The target is a DUF3168 domain-containing protein from an unclassified Rhodococcus.

Target sequence: MTFPDVLALLCESMTAELGVRTVTDLPPDFTPPIIQVVTIDDIPRDKPFNGRHLRTTVSVDVLYFGLKSGPDPLADLRALAERGSDWLNNWRADGIVVDERTRPVRRPDYNPKVLRYGGVVDFLCKPL

Starting minibinder, 74 residues: SEEEFYDARFDMEAAILDVIREVKRRNAGSGKSNEELRREAEREAEREGLKRFPPEQLEEFRRLLRAALKRKFS

Computed backbone of the complex, before any changes:
Amino acid sequence: MTFPDVLALLCESMTAELGVRTVTDLPPDFTPPIIQVVTIDDIPRDKPFNGRHLRTTVSVDVLYFGLKSGPDPLADLRALAERGSDWLNNWRADGIVVDERTRPVRRPDYNPKVLRYGGVVDFLCKPL
Amino acid sequence: SEEEFYDARFDMEAAILDVIREVKRRNAGSGKSNEELRREAEREAEREGLKRFPPEQLEEFRRLLRAALKRKFS
């Protein structure tokens, strides 16, 4: 029995189904739009049974990046983030329960060339 | 067994969150208050719980439901 690899599944499924490159690590010269999924926490939800946990919560910060260019770049980024949130709320995967903690909101970034939205999603996991 | 208990809790959480998400989705733009949506979700989740889980699990189901409703509609 092994826990599902939430980040790998997210990267694969969001890239394929949203049509936006989804990664765990941003390449140094990335070009928006791009989505980054970052593990914030991975917490056991129970006492161990036979030395193994039977449930965990993987908390993920889902970050949406957009360019500052175009006629209405914040509207474009908000639309991407809403598509991502809607997708996550409808995503089904074996051994994973999706529990969106926050809707995506604007997250300022030190990089002056990009705009960023972010939302936190909890993934309640059991082993398969 | 303990493994079966935790599987049941996983199923309960999944059922509760599915109901809450569907209630929010179908009522988007409706103008209903959070309290109206919470009550609708509570009714539907209770009905689903009675259908899916045996009587001895319903106390735990309701506990999980109350916690989820508080978190999702606060």
């Amino acid at each position: 029995m092994t826990f599902p690899d939430v980040l790998a599944l997210l990267c694969e499924s969001m890239t394929a189904e949203l049509g936006v490159r989804t990664v765990t690590d941003l390449p140094p010269d990335f070009t928006p739009p791009i989505i980054q999924v970052v593990t914030i926490d991975d917490i056991p939800r129970d006492k161990p049974f036979n030395g193994r946990h039977l449930r965990t919560t993987v908390s993920v910060d889902v970050l949406y990046f957009g360019l500052k260019s175009g006629p209405d770049p914040l509207a474009d980024l908000r639309a991407l983030a809403e598509r991502g949130s809607d997708w996550l709320n409808n995503w089904r995967a074996d051994g994973i329960v999706v529990d969106e903690r926050t809707r995506p909101v604007r997250r300022p970034d030190y990089n002056p060339k990009v705009l960023r939205y972010g939302g936190v999603v909890d993934f309640l996991c059991k082993p398969l | 067994s303990e493994e079966e208990f935790y599987d049941a809790r996983f199923d309960m959480e999944a059922a509760i969150l599915d109901v809450i998400r569907e209630v929010k989705r179908r009522n988007a733009g409706s103008g209903k208050s959070n309290e109206e949506l919470r009550r609708e979700a509570e009714r539907e989740a209770e009905r689903e719980g009675l259908k899916r889980f045996p009587p001895e699990q319903l106390e735990e189901f309701r506990r999980l439901l109350r916690a989820a409703l508080k978190r999702k509609f606060s």

Every structure and every effect on binding described here is computed rather than measured.

## Mutant 1: L17M/K51R

With L17M/K51R, the binder is predicted to hold the target more tightly, and this becomes the baseline. In the binder's first helix, Leu17 rests against the target's Asp99. The longer, flexible Met17 keeps that contact and also reaches Val97 on the same strand. Position 51, in the second helix, has no lasting target contact as either lysine or arginine. Methionine is thus the likelier contributor, though this pair cannot establish it.

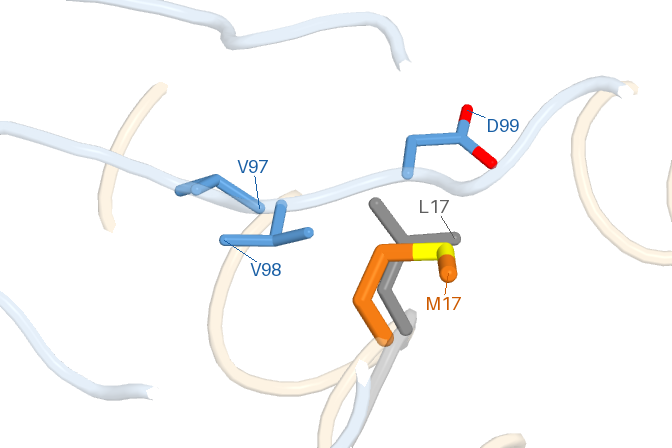
L17M beside target Val97, Val98 and Asp99, with the old side chain gray, the new one orange and target residues blue. In every panel, a dashed line is a polar contact in that particular model; the description keeps to bonds found in a majority of the models.

## Mutant 2: F10L/R21Q

By the model's reckoning, F10L/R21Q is a far weaker binder than the baseline, which stays. The binder's Phe10 lies against a broad target patch: Arg55, Gly95 to Val97, and Leu124 to Lys126. Its Arg21 touches target Asn89 and hydrogen-bonds to the Val98 backbone. The mutant cannot be placed reliably, so its contacts are unknown. Leucine may cover the patch poorly, or glutamine may fall short of the backbone.

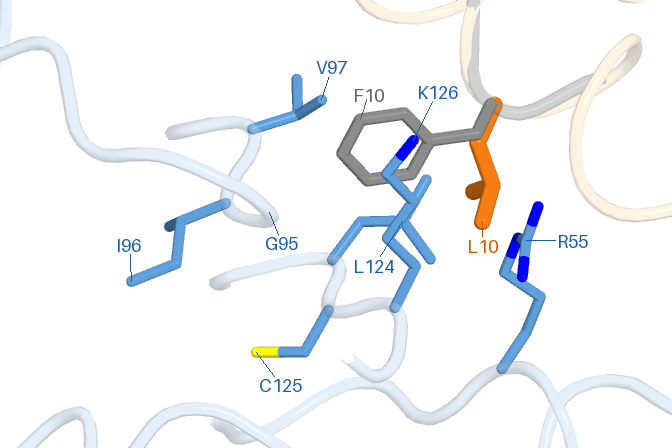
F10L overlaid on the baseline pose, near target Arg55, Val97, Leu124 and Lys126.

## Mutant 3: F10M/E13D

F10M/E13D makes predicted binding weaker, and we keep the baseline. Met10 retains most of the phenylalanine's contacts but loses target Cys125. One turn along, Glu13 touches only target Leu124, whereas Asp13 adds Val97 and a salt bridge to Arg55. The binder's Arg9 also pairs with target Asp46, which its Tyr6 leaves. Losing the flat ring may outweigh these gains, but the replacements are not separated.

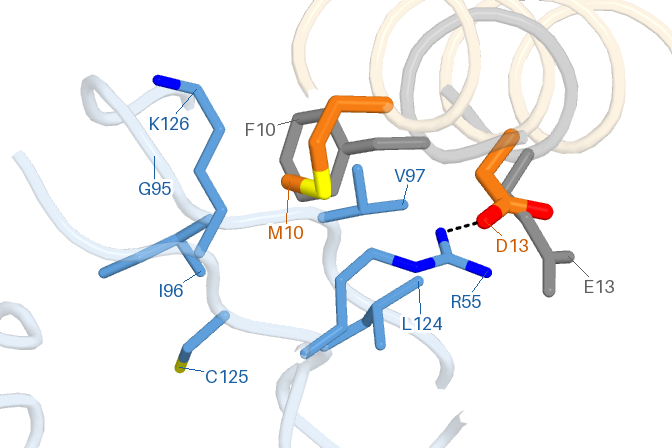
F10M/E13D with target Arg55, Val97, Leu124 and Cys125.

## Mutant 4: Y6P/R71L

Modelling Y6P/R71L suggests much poorer binding, so it is set aside. The binder's Tyr6 lies against target Asp46, Leu54 and Arg55, with a backbone hydrogen bond to the last. Arg71, in the third helix, forms a salt bridge with target Asp99. No dependable pose emerges for the mutant. Proline tends to disrupt a helix and leucine cannot pair with a carboxylate, so either could be responsible.

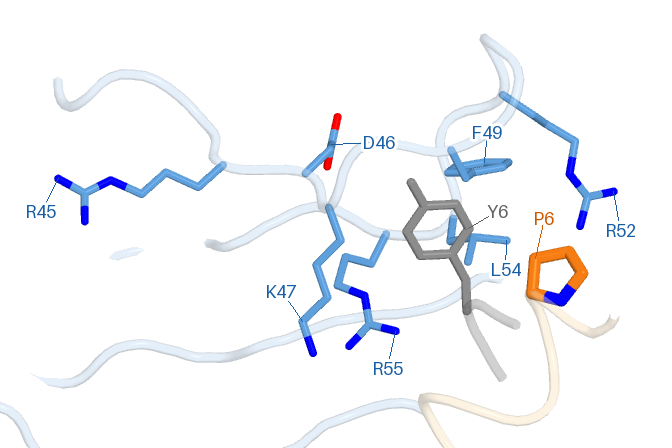
Y6P near target Asp46, Leu54 and Arg55.

## Mutant 5: Y6L/F10I

Following Y6L/F10I, the binder is expected to bind far less tightly, and the baseline stands. Both of these aromatic residues in the first helix become branched aliphatics, and the model finds no convincing placement. The new side chains may fit poorly against the target's Leu54 and Val97 patches, but we cannot apportion the loss.

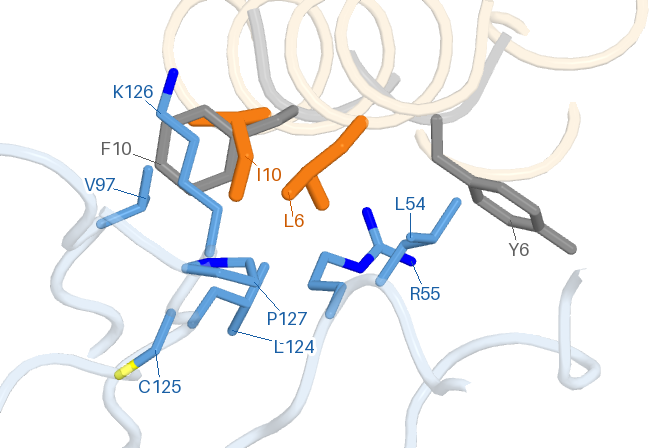
Y6L/F10I with target Leu54, Arg55, Val97 and Lys126.

## Mutant 6: D7E/R71Y

After D7E/R71Y, the binder shows a large loss in computed affinity, and neither replacement is kept. Both positions make salt bridges in the baseline, Asp7 to target Arg55 and Arg71 to target Asp99. Glutamate moves the first charge outward, and tyrosine removes the second. With the pose uncertain, disrupted pairing is only a plausible explanation.

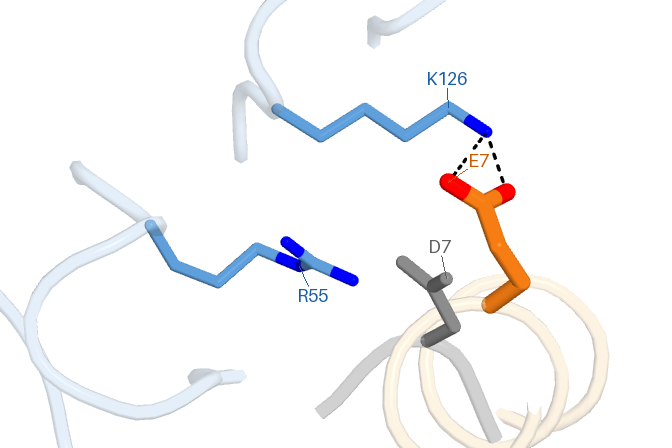
D7E near target Arg55 and Lys126.

## Mutant 7: R21K

With R21K alone, the binder is predicted to bind more tightly, giving a new baseline. Arg21 sits close to the target's Arg92, another positive charge. Lys21 avoids that close approach while keeping the Asn89 contact and the hydrogen bond to the Val98 backbone. Reduced repulsion probably helps, and the binder's Arg9 also settles against target Arg55.

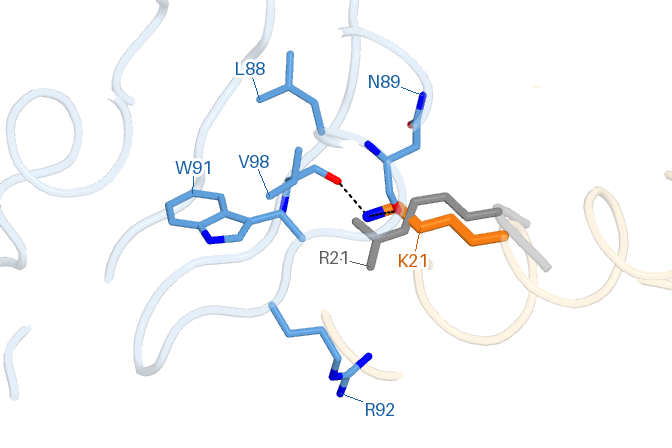
R21K with target Asn89, Arg92 and Val98.

## Mutant 8: R9Y/E13W

The model rates R9Y/E13W a far weaker binder, so the baseline is unchanged. Here the binder's Glu13 bridges to target Arg45 and Arg55. Trp13 touches Val97 and Leu124 but forfeits both bridges, while Tyr9 trades the arginine's Arg55 contact for Leu124. The binder's Phe10 loses Cys125, although its Glu2 and Tyr6 gain hydrogen bonds. Aromatic bulk appears to be a poor substitute for an acid beside two arginines.

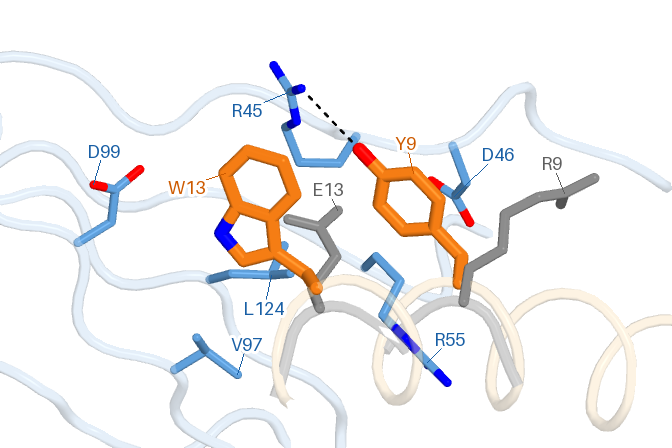
R9Y/E13W with target Arg45, Arg55, Val97 and Leu124.

## Mutant 9: M17I/R25E

M17I/R25E weakens predicted binding and is dropped. Like methionine, Ile17 touches target Val97 and Asp99, but the binder's Phe10 slips off target Leu124. Glu25 gives up the hydrogen bond from Arg25 to target Asn90 and finds no lasting partner. Either the stiffer isoleucine or the charge reversal could account for this.

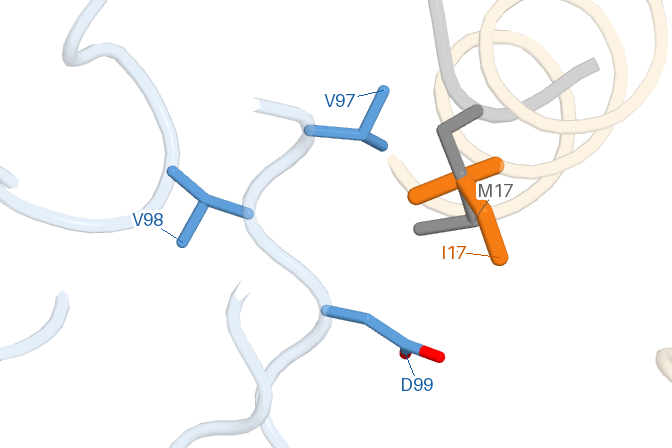
M17I against target Val97, Val98 and Asp99.

## Mutant 10: Y6N/R25K

Modelling Y6N/R25K suggests better binding, and it becomes the baseline. The binder's Tyr6 had been resting on target Asp46 and Leu54. The smaller Asn6 keeps Leu54 and both touches and hydrogen-bonds to Arg55. Lys25 only grazes target Asn90, and two other contacts lapse: binder Glu13 with Arg55, and binder Lys21 with Asn89. Asparagine's polar fit may be the benefit, but it is not tested alone.

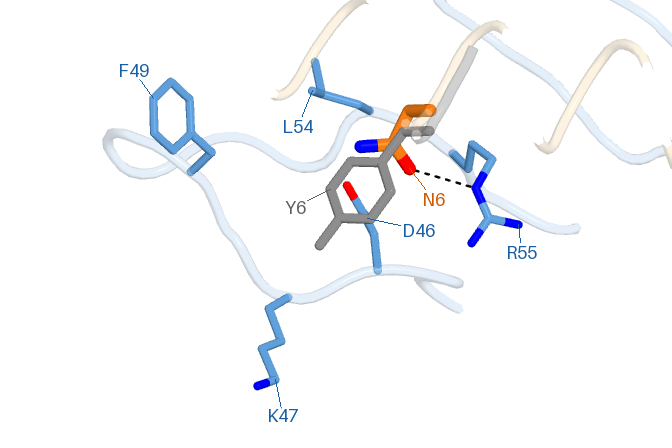
Y6N with target Asp46, Leu54 and Arg55.

## Mutant 11: F10W/M17L

Following F10W/M17L, the binder should bind less tightly according to the model, so we retain the baseline. Trp10 covers much of the phenylalanine's patch, exchanging packing on target Leu124 for a hydrogen bond to its backbone. Leu17 keeps target Val97 and Asp99, and binder Glu13 regains Arg55. These contacts offer no clear reason for the loss.

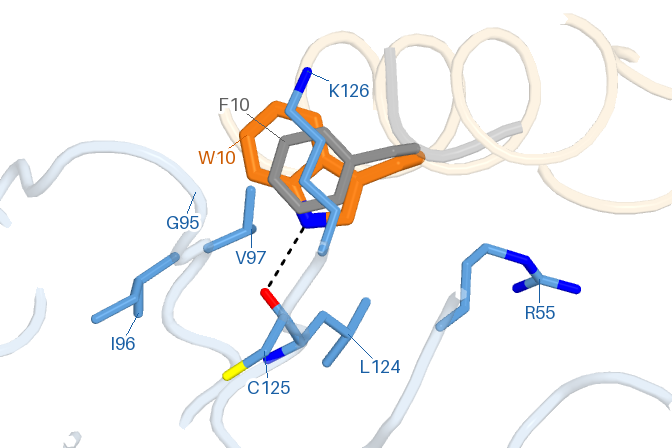
F10W with target Gly95 to Val97 and Leu124 to Lys126.

## Mutant 12: F10W

After F10W alone, computed affinity falls far below that of the baseline, which stays. Trp10 again hydrogen-bonds to the target's Leu124 backbone, but lacks the packing on both Leu124 and Cys125. The indole is probably too large to seat well. Why it costs more alone than alongside M17L is unclear.

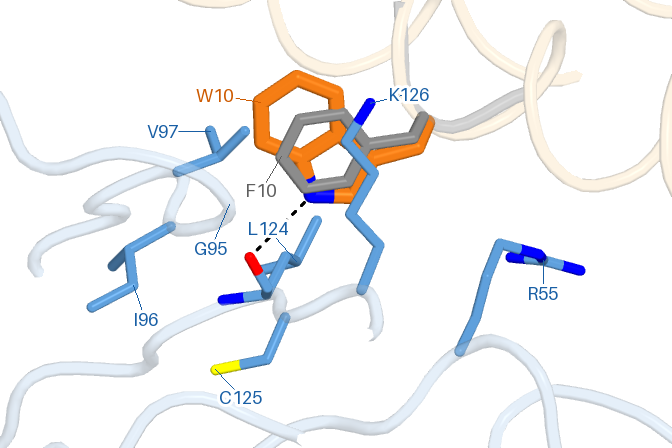
F10W near target Val97, Leu124, Cys125 and Lys126.

## Mutant 13: N6D/D7E

With N6D/D7E, the binder is predicted to bind much more loosely, and the pair is discarded. Asp6 forms a salt bridge with target Arg55 but brings a negative charge near target Asp46, a conflict that neutral asparagine avoids. Asp7 had been paired with target Lys126, which the longer Glu7 hardly reaches. Repulsion and the lost bridge may both contribute.

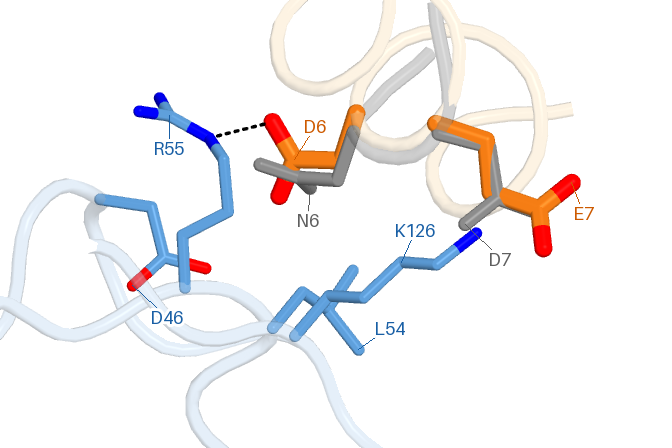
N6D/D7E with target Asp46, Leu54, Arg55 and Lys126.

## Mutant 14: M17L

By the model's reckoning, M17L alone gives a weaker binder, so methionine stays. Both side chains touch target Val97 and Asp99. With leucine, the binder's Phe10 loses target Leu124, although its Glu3 gains Met1 and its Glu13 gains Arg55. Phe10 lost the same contact in the isoleucine mutant, suggesting that unbranched methionine lets the helix seat better.

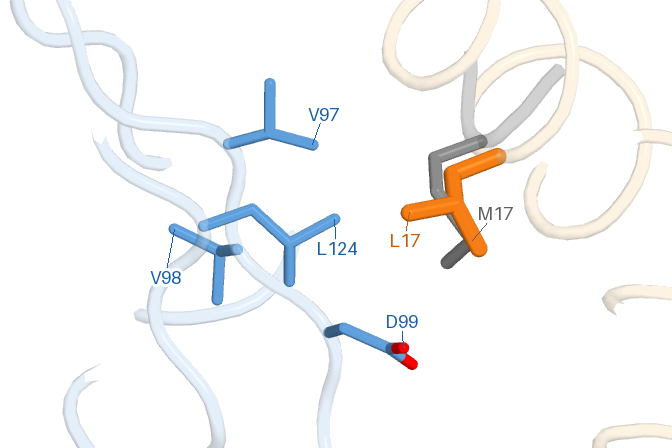
M17L with target Val97, Asp99 and Leu124.

## Mutant 15: F10H/E13D

F10H/E13D strengthens predicted binding and becomes the baseline. His10 keeps a flat ring against target Gly95, Ile96, Val97 and Lys126, giving up Leu124 and Cys125. Where Glu13 touched only Leu124, Asp13 adds Val97 and salt bridges to both Arg45 and Arg55. The binder's Asn6 moves its hydrogen bond from Arg55 to the Leu54 backbone, and its Lys21 gains one to the Asn89 backbone. Since E13D accompanied a loss with Met10 in an earlier background, its value may depend on its neighbours.

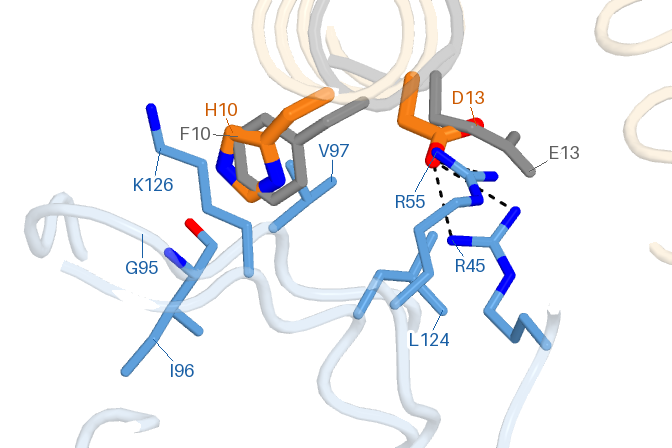
F10H/E13D with target Arg45, Arg55, Val97, Leu124 and Lys126.

## Mutant 16: D18E/R71Y

Modelling D18E/R71Y suggests poorer binding, and the baseline holds. Glu18 preserves the aspartate's salt bridge to target Arg92. Tyr71 replaces the arginine's salt bridge to target Asp99 with a hydrogen bond, and binder Asp13 loses target Val97. The missing charge at 71 is a reasonable suspect, though it is never tested alone.

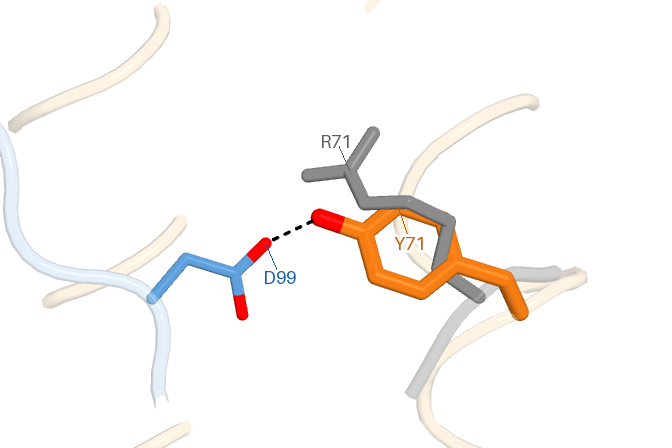
R71Y beside target Asp99.

## What the target wants

The best design is mutant 15, which carries Y6N/F10H/E13D/L17M/R21K/R25K/K51R. It is predicted to bind far better than the starting design, with a confidently modelled interface.

Final sequence: SEEEFNDARHDMDAAIMDVIKEVKKRNAGSGKSNEELRREAEREAEREGLRRFPPEQLEEFRRLLRAALKRKFS

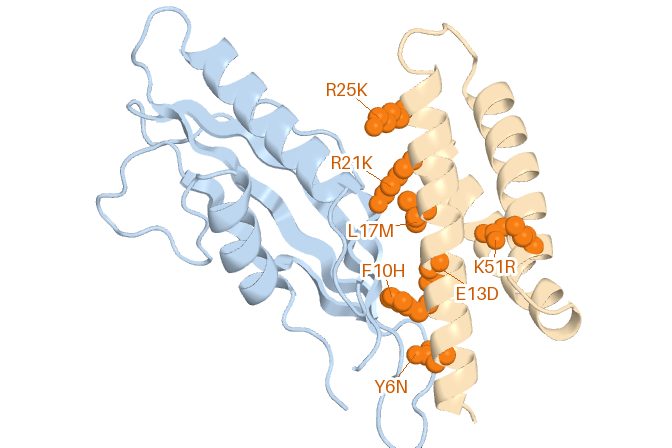
The final complex, with the target pale blue, the binder pale orange and the changed side chains as orange spheres.

The binder's first helix carries most of the interface. The predictions favor a modest, flat ring at position 10 against target Gly95 to Val97, either phenylalanine or histidine paired with Asp13. At 17 they favor flexible methionine over Val97 and Asp99. Position 6 suits neutral, polar asparagine beside Leu54 and Arg55, and 21 suits lysine, which reaches the target backbone without crowding Arg92.

Complementary charges surround this core. Binder Asp7 pairs with target Lys126, Asp13 with Arg45 and Arg55, and Asp18 with Arg92. From the third helix, Arg71 and Lys72 both engage target Asp99.

The clearest things to avoid, each predicted to weaken binding on its own, are tryptophan at 10, leucine at 17 and arginine at 21. Paired replacements argue more tentatively against proline or an acid at 6, glutamate at 7, aliphatic side chains at 10, aromatic bulk at 9 and 13, and loss of the positive charge at 71.